A phenylalanine on a strand of Methanogenesis marker 6 protein marks the site considered here. Beside it, the target offers backbone groups for hydrogen bonding, a helical surface rich in leucine and alanine, and another helical stretch bearing charged side chains. The binder is a nanobody, and residues are numbered sequentially along each chain, not by an antibody scheme. All structures and binding effects described here are computed predictions rather than measurements.

Target sequence: MGIETRVIVISPDSEITPEQLKSRLLALISEDKSMASSDVIVKETCFGALIEGEGQKLRVIVEAVRVIDTNGIFSKVRGFPIGDPRICRATRKGGPRPGFHQLELESRLLPAVRKALDKI

Starting nanobody: QVQLVESGGGMVQPGGSLRLSCAASGFTISNFWMIWVRRAPGKGPEWVSTIYIRVDITMYADSVKGRFTISRDNAKNTLYLQMNSLKPEDTALYYCAALDPLYFTHHWGQGTQVTVSS

Folding the sequences together gives this model.
Amino acid sequence: MGIETRVIVISPDSEITPEQLKSRLLALISEDKSMASSDVIVKETCFGALIEGEGQKLRVIVEAVRVIDTNGIFSKVRGFPIGDPRICRATRKGGPRPGFHQLELESRLLPAVRKALDKI
Amino acid sequence: QVQLVESGGGMVQPGGSLRLSCAASGFTISNFWMIWVRRAPGKGPEWVSTIYIRVDITMYADSVKGRFTISRDNAKNTLYLQMNSLKPEDTALYYCAALDPLYFTHHWGQGTQVTVSS
């Protein structure tokens, strides 16, 4: 029940942009009377977004935002909070954060996952 | 902490067989849709097979139907892909993936190379 950070990943074959995803996330947070705007942090990323807040609230938000492209928007739990200096690009010398290339590789596989989901 | 590790790839002659394994740790595969995806050099990703483990439904891409069989061993928390009658067109890096159908949380392995050549 603690604070959780999730990566939201847009499949590269989706027409949804990170800007559109962030706008929809912020709207969902604003519309939900059970949370203040400061309860959830949203940051745009190259692959979609990072969101941080209470885990059950994040799951509700993720379920709701996926309707903009149901089989093209995915998530995963992230091990470090937003802004953690140990993993912040601005505080690390030498290129992308650990996990950036893994996330990039994984995202390129998501069109095949869409194909799997369309069969269900 | 969550990890999927593929193994069992290698080089095999056309018509041969291989069994791929995907060992999971940090989560229980019986609660996930388990998916095999492959990527040939210079090509986009191709869905291969899915097992919805809770209801034991299996699905296959047309290109592999009748030749490949997806299965699981819940005691070992391991997914398998039995590949028979292999063709050069099956040459690819094979990945397993786990997808939580409720929250669309996804996990991937690093892939295992399968090469089918004479």
């Amino acid at each position: 029940m603690g604070i959780e950070t999730r990566v939201i990943v847009i499949s590269p074959d989706s027409e949804i942009t990170p800007e559109q995803l962030k706008s929809r996330l912020l709207a969902l947070i604003s519309e939900d009377k059970s949370m203040a705007s400061s309860d959830v942090i949203v940051k745009e990323t190259c692959f979609g977004a990072l969101i941080e807040g209470e885990g059950q609230k994040l799951r509700v938000i993720v379920e709701a935002v996926r309707v903009i492209d149901t089989n093209g928007i995915f998530s995963k739990v992230r091990g470090f909070p937003i802004g953690d200096p140990r993993i912040c690009r601005a505080t690390r010398k030498g290129g992308p954060r650990p996990g950036f290339h893994q996330l990039e590789l994984e995202s390129r596989l998501l069109p095949a996952v869409r194909k799997a989901l369309d069969k269900i | 902490q969550v990890q999927l590790v593929e193994s069992g790839g290698g080089m095999v002659q056309p018509g041969g067989s291989l069994r791929l394994s995907c060992a999971a740790s940090g989560f229980t595969i019986s609660n996930f849709w388990m998916i095999w995806v492959r990527r040939a050099p210079g090509k986009g990703p191709e869905w291969v097979s899915t097992i919805y483990i809770r209801v034991d439904i299996t699905m296959y891409a047309d290109s592999v139907k009748g030749r490949f069989t997806i299965s699981r061993d819940n005691a070992k928390n391991t997914l398998y892909l039995q590949m028979n009658s292999l063709k050069p067109e099956d040459t690819a890096l094979y990945y397993c993936a786990a997808l939580d159908p409720l929250y669309f949380t996804h996990h991937w392995g690093q892939g295992t190379q399968v090469t089918v050549s004479s």

In the starting model, the nanobody's third complementarity-determining loop (CDR3) lies along target Phe74 and Ser75, while its framework and CDR1 cover the target from Glu106 to Ile120. Each round mutates the baseline, meaning the best design so far.

Round 1 changes tryptophan 33 to arginine in CDR1 and phenylalanine 104 to isoleucine in CDR3. Judged against the baseline, the variant's predicted hold on the target is looser. Both original rings rest on target Leu117, with Trp33 also reaching target Ile120 and Phe104 meeting target Arg66 and Phe74. The variant cannot be placed reliably, so lost hydrophobic packing is only an inference, and neither mutation can be singled out.

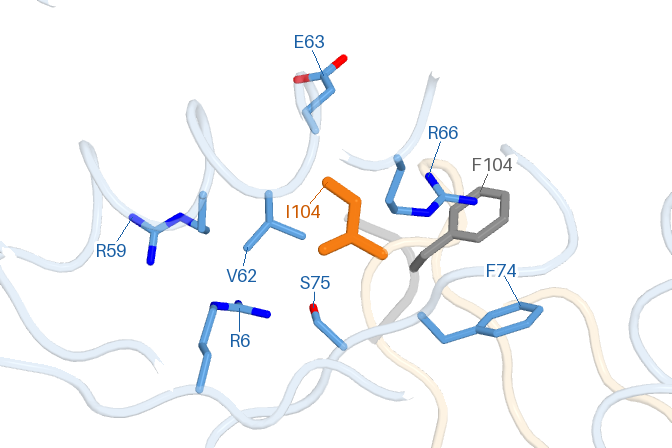
Phenylalanine 104 to isoleucine near target Arg66, Phe74 and Ser75, with the old side chain gray, the new one orange and target residues blue. Each close-up shows one of several predicted models, with close polar atoms joined by dashes; the description keeps to bonds found in a majority of the models.

In round 2, changing methionine 59 to aspartate in CDR2 and phenylalanine 104 to leucine leaves an equally good binder in the prediction. Asp59 largely gives up methionine's contact with target Lys119. Leu104 keeps target Arg66 but loses Phe74, Leu117 and the backbone hydrogen bond with Ser75. A new bond from the backbone of binder Leu102 to target Arg66 may compensate. Neither mutation is kept.

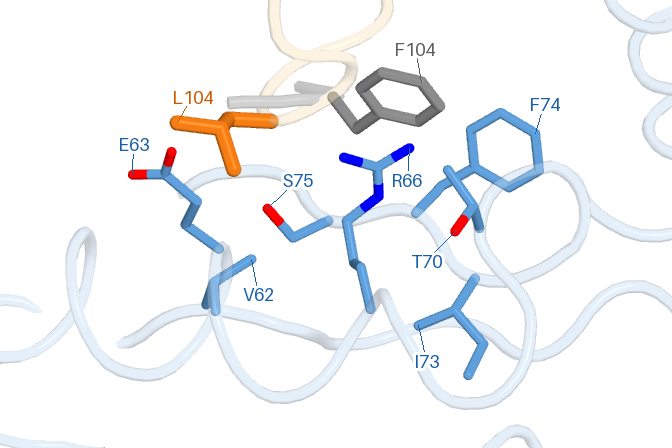
Phenylalanine 104 to leucine beside target Arg66, Phe74 and Ser75.

Round 3 sets leucine 99 to lysine, in CDR3, against the baseline, and the predicted advantage goes to the baseline. Leu99 lies against target Phe74 and Leu117. No dependable model of the variant complex emerges, but a charged amine would probably be poorly accommodated between these nonpolar side chains.

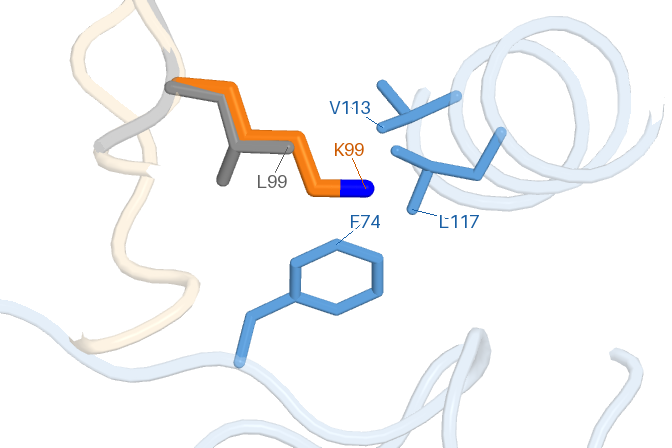
Leucine 99 to lysine, overlaid on the earlier pose, with target Phe74, Val113 and Leu117.

Round 4 combines leucine 102 to valine with tyrosine 103 to threonine, both in CDR3, and is flagged as probably far tighter than the baseline in the prediction. Where Leu102 only grazes target Glu63, Val102 packs against it and bonds through its backbone to target Arg66. Thr103 gives up tyrosine's contact with Glu63 but retains target Arg59 and Ser75. Binder Thr105 and His106 gain hydrogen bonds to target Ser75 and Lys76, respectively. The smaller pair may let the loop settle more closely, and both mutations are carried forward with shared credit.

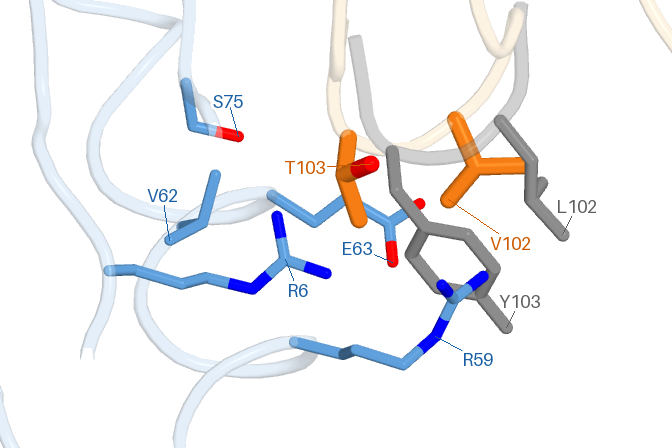
Leucine 102 to valine and tyrosine 103 to threonine near target Arg59, Glu63 and Ser75.

In round 5, the outcome of alanine 97 to methionine is a predicted gain in binding. At the base of CDR3, alanine makes no lasting contact with the target, whereas methionine reaches target Val113. The longer side chain plausibly fills unused hydrophobic space, outweighing the loss of binder Thr105's bond to target Ser75. Met97 joins the baseline.

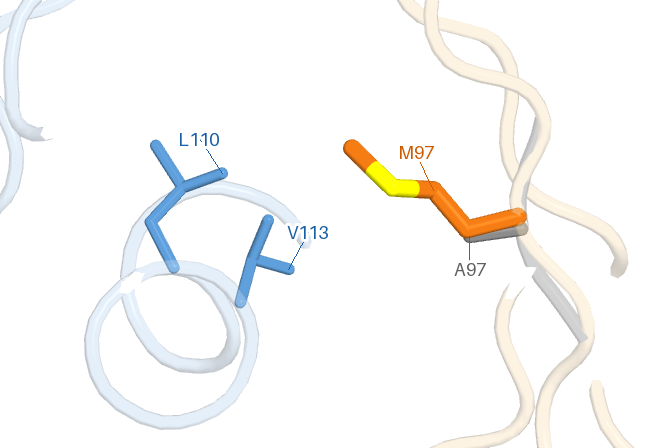
Alanine 97 to methionine with target Leu110 and Val113.

Round 6 makes phenylalanine 104 to leucine on its own, and the expected effect on affinity is strongly detrimental. Leucine retains the ring's target partners, Arg66, Asn71, Phe74 and Leu117, and the backbone bond with Ser75. Elsewhere, binder Pro101 gains a backbone bond to target Arg66 and binder His106 loses one to target Lys76. These contacts do not explain so large a loss. The contrast with round 2 suggests that the rest of the sequence matters.

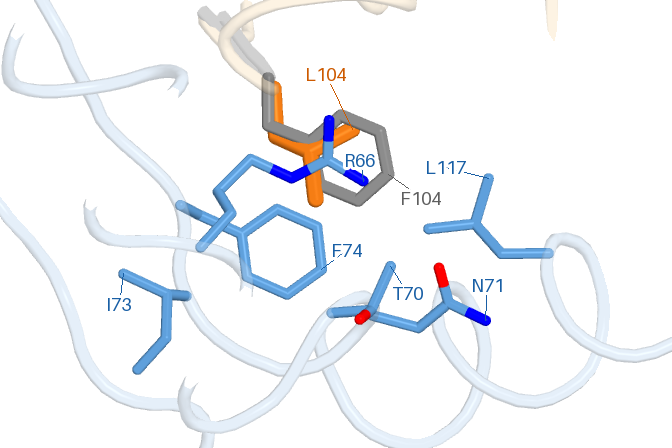
Phenylalanine 104 to leucine among target Arg66, Asn71, Phe74 and Leu117.

Round 7 pairs phenylalanine 104 to aspartate with threonine 105 to valine. Relative to the baseline, the modelled hold is far looser. Although the variant's placement is uncertain, aspartate would bring charge to where the ring meets target Phe74 and Leu117, and valine lacks the hydroxyl that bonds to target Arg6. Either change could be costly.

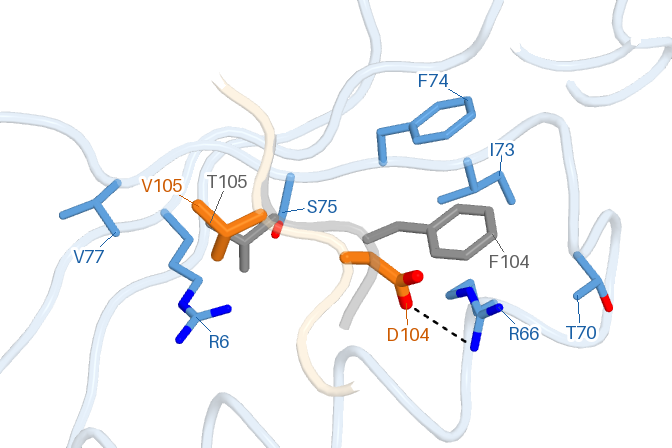
Phenylalanine 104 to aspartate and threonine 105 to valine near target Arg6, Arg66 and Phe74.

In round 8, tyrosine 52 to phenylalanine in CDR2, together with valine 102 to isoleucine, leaves a much weaker predicted binder. In the baseline, Tyr52 touches target Ile120, and Val102 engages target Glu63 and Arg66. Both mutations are chemically conservative, and without a trustworthy structure of the variant the loss remains unexplained.

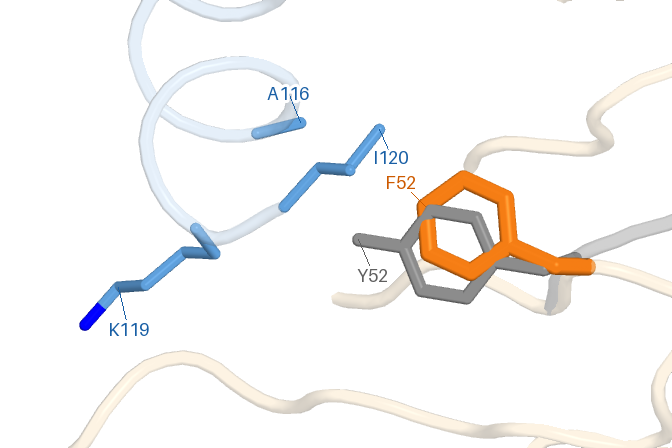
Tyrosine 52 to phenylalanine, overlaid on the earlier pose, with target Ala116, Lys119 and Ile120.

Round 9 compares histidine 106 to methionine, in CDR3, with the baseline, and the computed advantage goes to the variant. Methionine preserves packing on target Phe74 and Lys76 and the backbone pairing with Ser75, while adding Val9 and Leu110. Histidine's other hydrogen bonds disappear, as does binder Thr103's bond to Ser75, and framework Arg39 now touches target Leu109. A flexible nonpolar chain seems to suit this largely hydrophobic recess better than a polar ring. Met106 is retained.

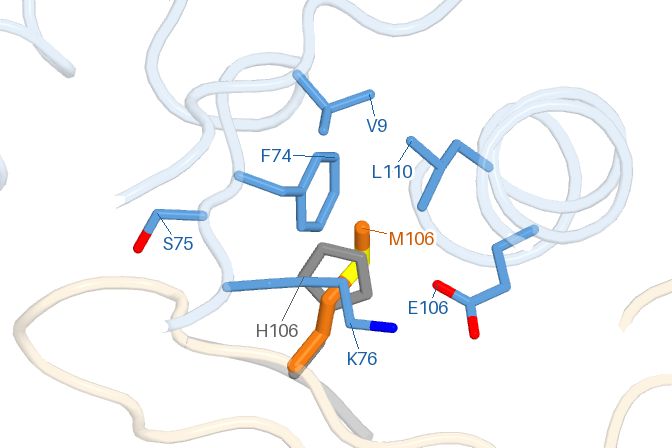
Histidine 106 to methionine among target Val9, Phe74, Lys76 and Leu110.

Round 10, phenylalanine 104 to tyrosine, is flagged as probably indistinguishable from the baseline in predicted binding. The ring still lies on target Phe74 and Leu117, and its new hydroxyl bonds to target Arg66 and Asn71. Those bonds may only repay the cost of taking the hydroxyl out of water. Phe104 stays.

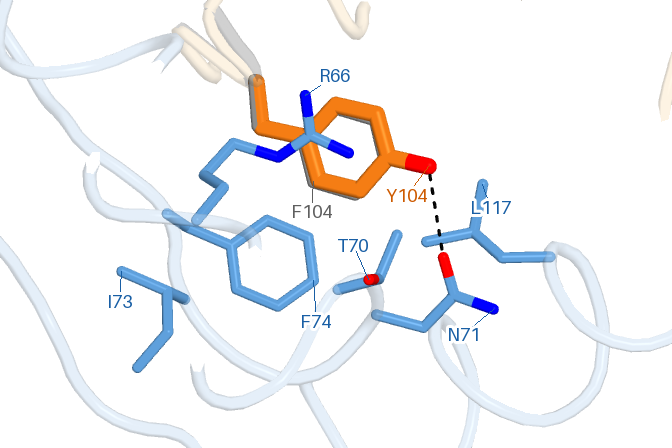
Phenylalanine 104 to tyrosine with target Arg66, Asn71, Phe74 and Leu117.

Round 11 applies phenylalanine 104 to leucine to the baseline containing Met106, and the outcome is a predicted loss of binding. Leucine again keeps the same target partners, and binder Ile35, Pro101 and Thr103 even gain contacts. A broad, flat ring may fit this version of the interface better than a branched chain, a difference that the contacts alone do not reveal.

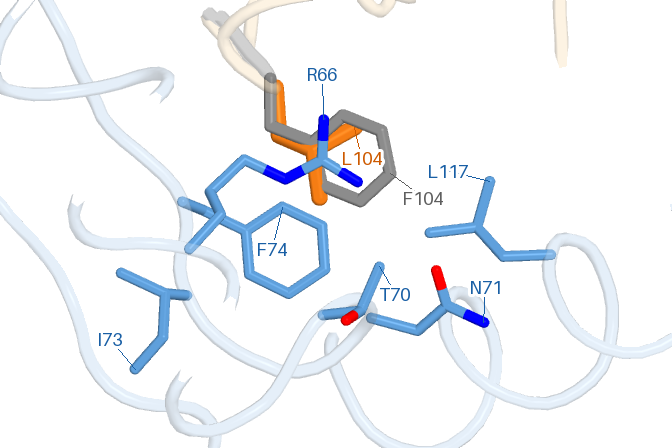
Phenylalanine 104 to leucine beside target Arg66, Asn71, Phe74 and Leu117.

In round 12, the expected effect of leucine 99 to tyrosine on affinity is strongly detrimental. Tyrosine maintains contact with target Phe74 and Leu117 and adds a hydrogen bond to target Arg66. However, binder Val102 loses both target Glu63 and Arg66, and binder Thr103 leaves target Arg59. The bulkier residue appears to win one bond at the expense of the neighbouring loop's fit.

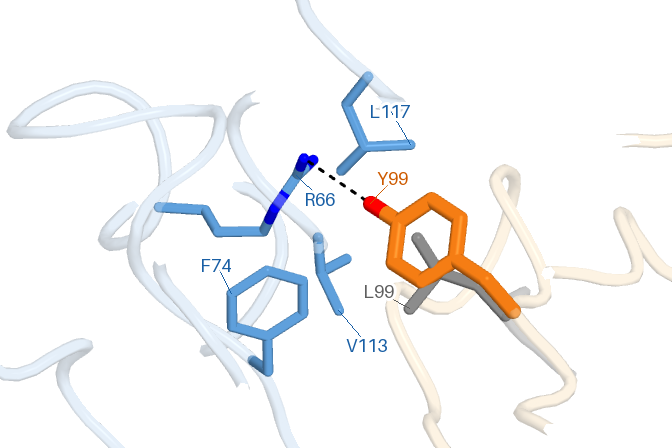
Leucine 99 to tyrosine near target Arg66, Phe74 and Leu117.

Round 13 isolates tyrosine 52 to phenylalanine. Against the baseline, the predicted hold is neither firmer nor looser. Either ring rests on target Ile120, so the hydroxyl seems dispensable, though Tyr52 remains in place. This points to Ile102, or to the combination, as the difficulty in round 8, with the caveat that the baseline has since changed.

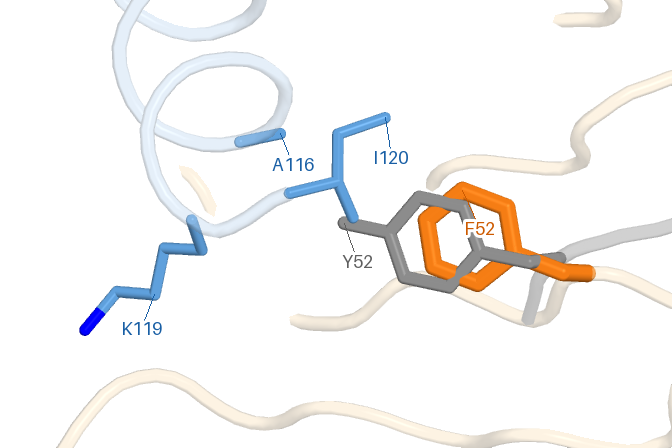
Tyrosine 52 to phenylalanine beside target Ala116, Lys119 and Ile120.

In round 14, returning valine 102 to leucine leaves the nanobody an equally good binder by prediction. Packing on target Glu63 is lost, but the backbone bond to target Arg66 survives. Valine stays, although it is not essential here, which hints that Thr103 contributes substantially to the gain in round 4.

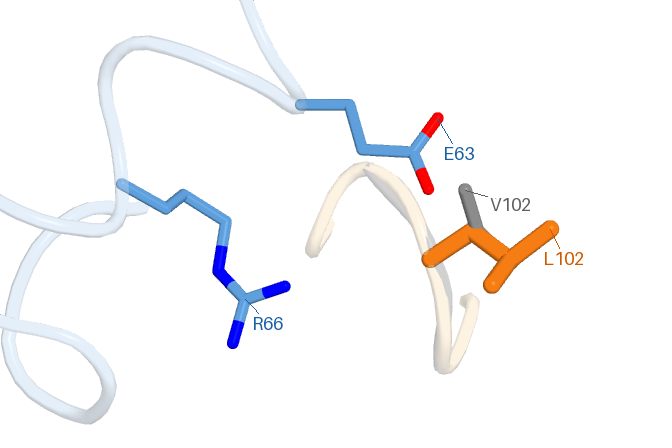
Valine 102 to leucine with target Glu63 and Arg66.

Round 15 weighs methionine 97 to isoleucine against the baseline, with the predicted advantage going to the baseline. Met97 by now reaches both target Phe74 and Val113, whereas isoleucine merely brushes Val113. Binder Phe104 also loses target Asn71, while binder Thr105 regains its bond to target Ser75. As with alanine, the likely shortcoming is reach.

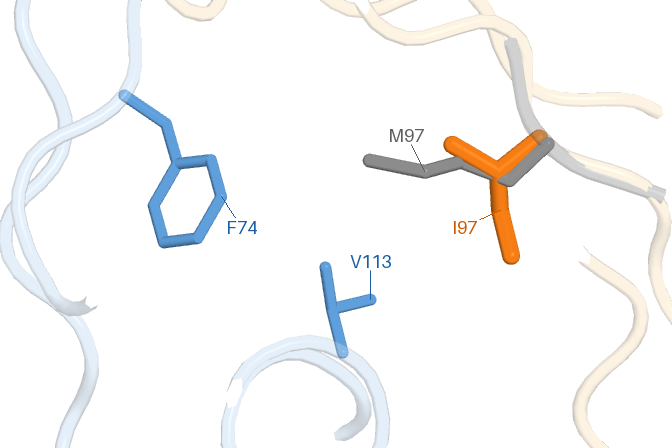
Methionine 97 to isoleucine with target Phe74 and Val113.

Round 16 joins leucine 99 to methionine with methionine 106 to phenylalanine, and the prediction flags the pair as probably far looser than the baseline. Both original residues contact target Phe74. A rigid ring may crowd the space that Met106 occupies, or Met99 may fit less well than leucine, but no reliable structure is available to separate these possibilities.

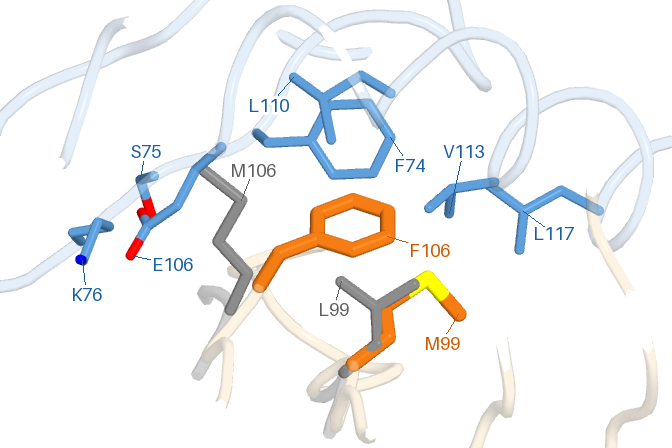
Leucine 99 to methionine and methionine 106 to phenylalanine, overlaid on the earlier pose, near target Phe74, Leu110 and Leu117.

In round 17, the outcome of threonine 103 to aspartate is no real change in computed binding. Threonine leans on target Arg59, while aspartate only skims it and nearby target residues, including Arg6, Glu63 and Arg66. No salt bridge forms despite the surrounding arginines. Close packing seems unnecessary at this position, and the baseline keeps Thr103.

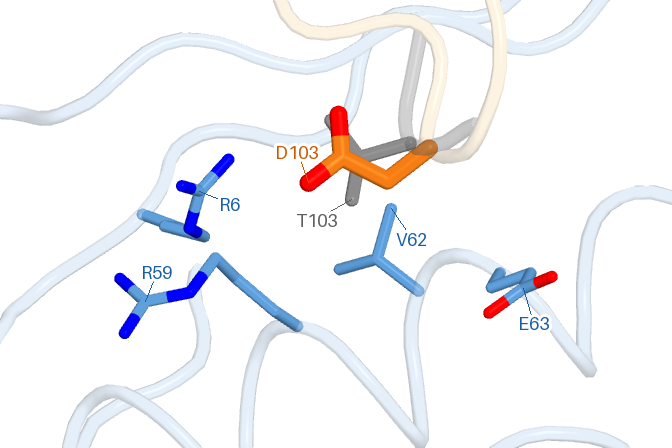
Threonine 103 to aspartate near target Arg6, Arg59, Val62 and Glu63.

For round 18, methionine 106 to aspartate, the expected effect on affinity is severely detrimental. Methionine sits among target Val9, Phe74, Lys76 and Leu110. The variant has no well-defined binding position, but a short, charged side chain would presumably forfeit this packing and be costly to bury, even near a lysine.

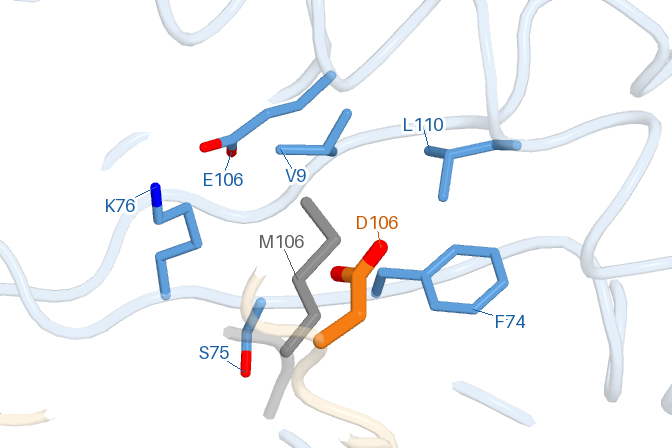
Methionine 106 to aspartate, overlaid on the earlier pose, with target Val9, Phe74, Lys76 and Leu110.

Round 19 changes leucine 99 to lysine and threonine 105 to arginine. Judged against the baseline, the predicted hold is far looser. The nanobody adopts a different pose, in which Lys99 forms a salt bridge and a hydrogen bond with target Glu31 instead of packing on target Phe74 and Leu117. Arg105 finds no stable partner to replace threonine's bond to target Arg6. The added positive charges together seem incompatible with the original arrangement.

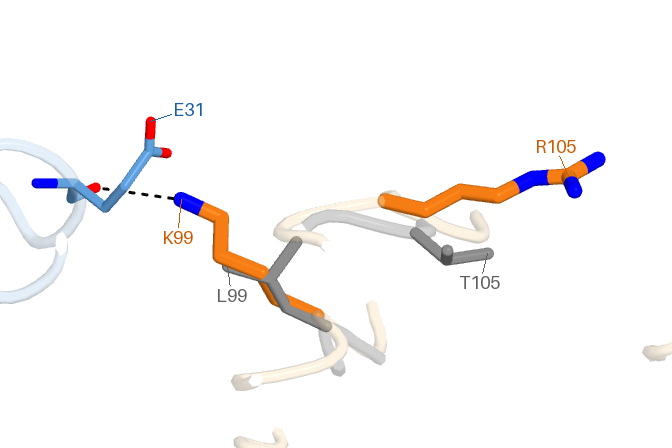
Leucine 99 to lysine and threonine 105 to arginine, with the old binder overlaid on the new pose and target Glu31 shown.

The best design overall is the baseline established in round 9. It carries Met97, Val102, Thr103 and Met106, has a confidently modelled interface, and is predicted to bind far better than the starting nanobody.

Final nanobody: QVQLVESGGGMVQPGGSLRLSCAASGFTISNFWMIWVRRAPGKGPEWVSTIYIRVDITMYADSVKGRFTISRDNAKNTLYLQMNSLKPEDTALYYCMALDPVTFTMHWGQGTQVTVSS

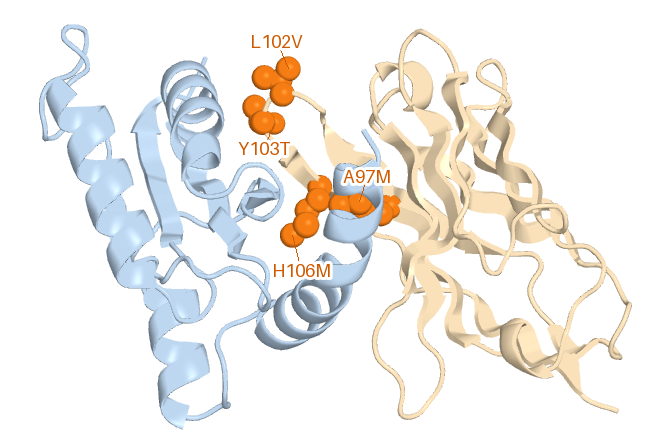
The whole final complex, with the target pale blue, the binder pale orange and side chains that differ from the start as orange spheres.

The predictions favor a binder that surrounds target Phe74 with well-fitted hydrophobic side chains from CDR3. That means a long, flexible methionine at 97 to reach target Val113, leucine at 99 against target Leu117, and methionine at 106 to reach target Val9 and Leu110. In the improved loop, position 104 is best served by phenylalanine or tyrosine. Position 102 accepts valine or leucine, and 103 accepts a small polar residue, either threonine or aspartate.

Around this core, the favored design pairs the backbones of residues 104 and 106 with target Ser75, bonds Thr105 to target Arg6, and forms a salt bridge from Asp100 to target Arg59. Binder Trp33, Trp47, Trp108 and a ring at 52 help cover the target from Leu109 to Ile120, although most of these supporting contacts are not tested individually. The predictions disfavor charge at 99 or 106, tyrosine at 99, shorter side chains at 97 and, in the improved loop, leucine at 104. On this surface they reward nonpolar fit more consistently than an added hydrogen bond.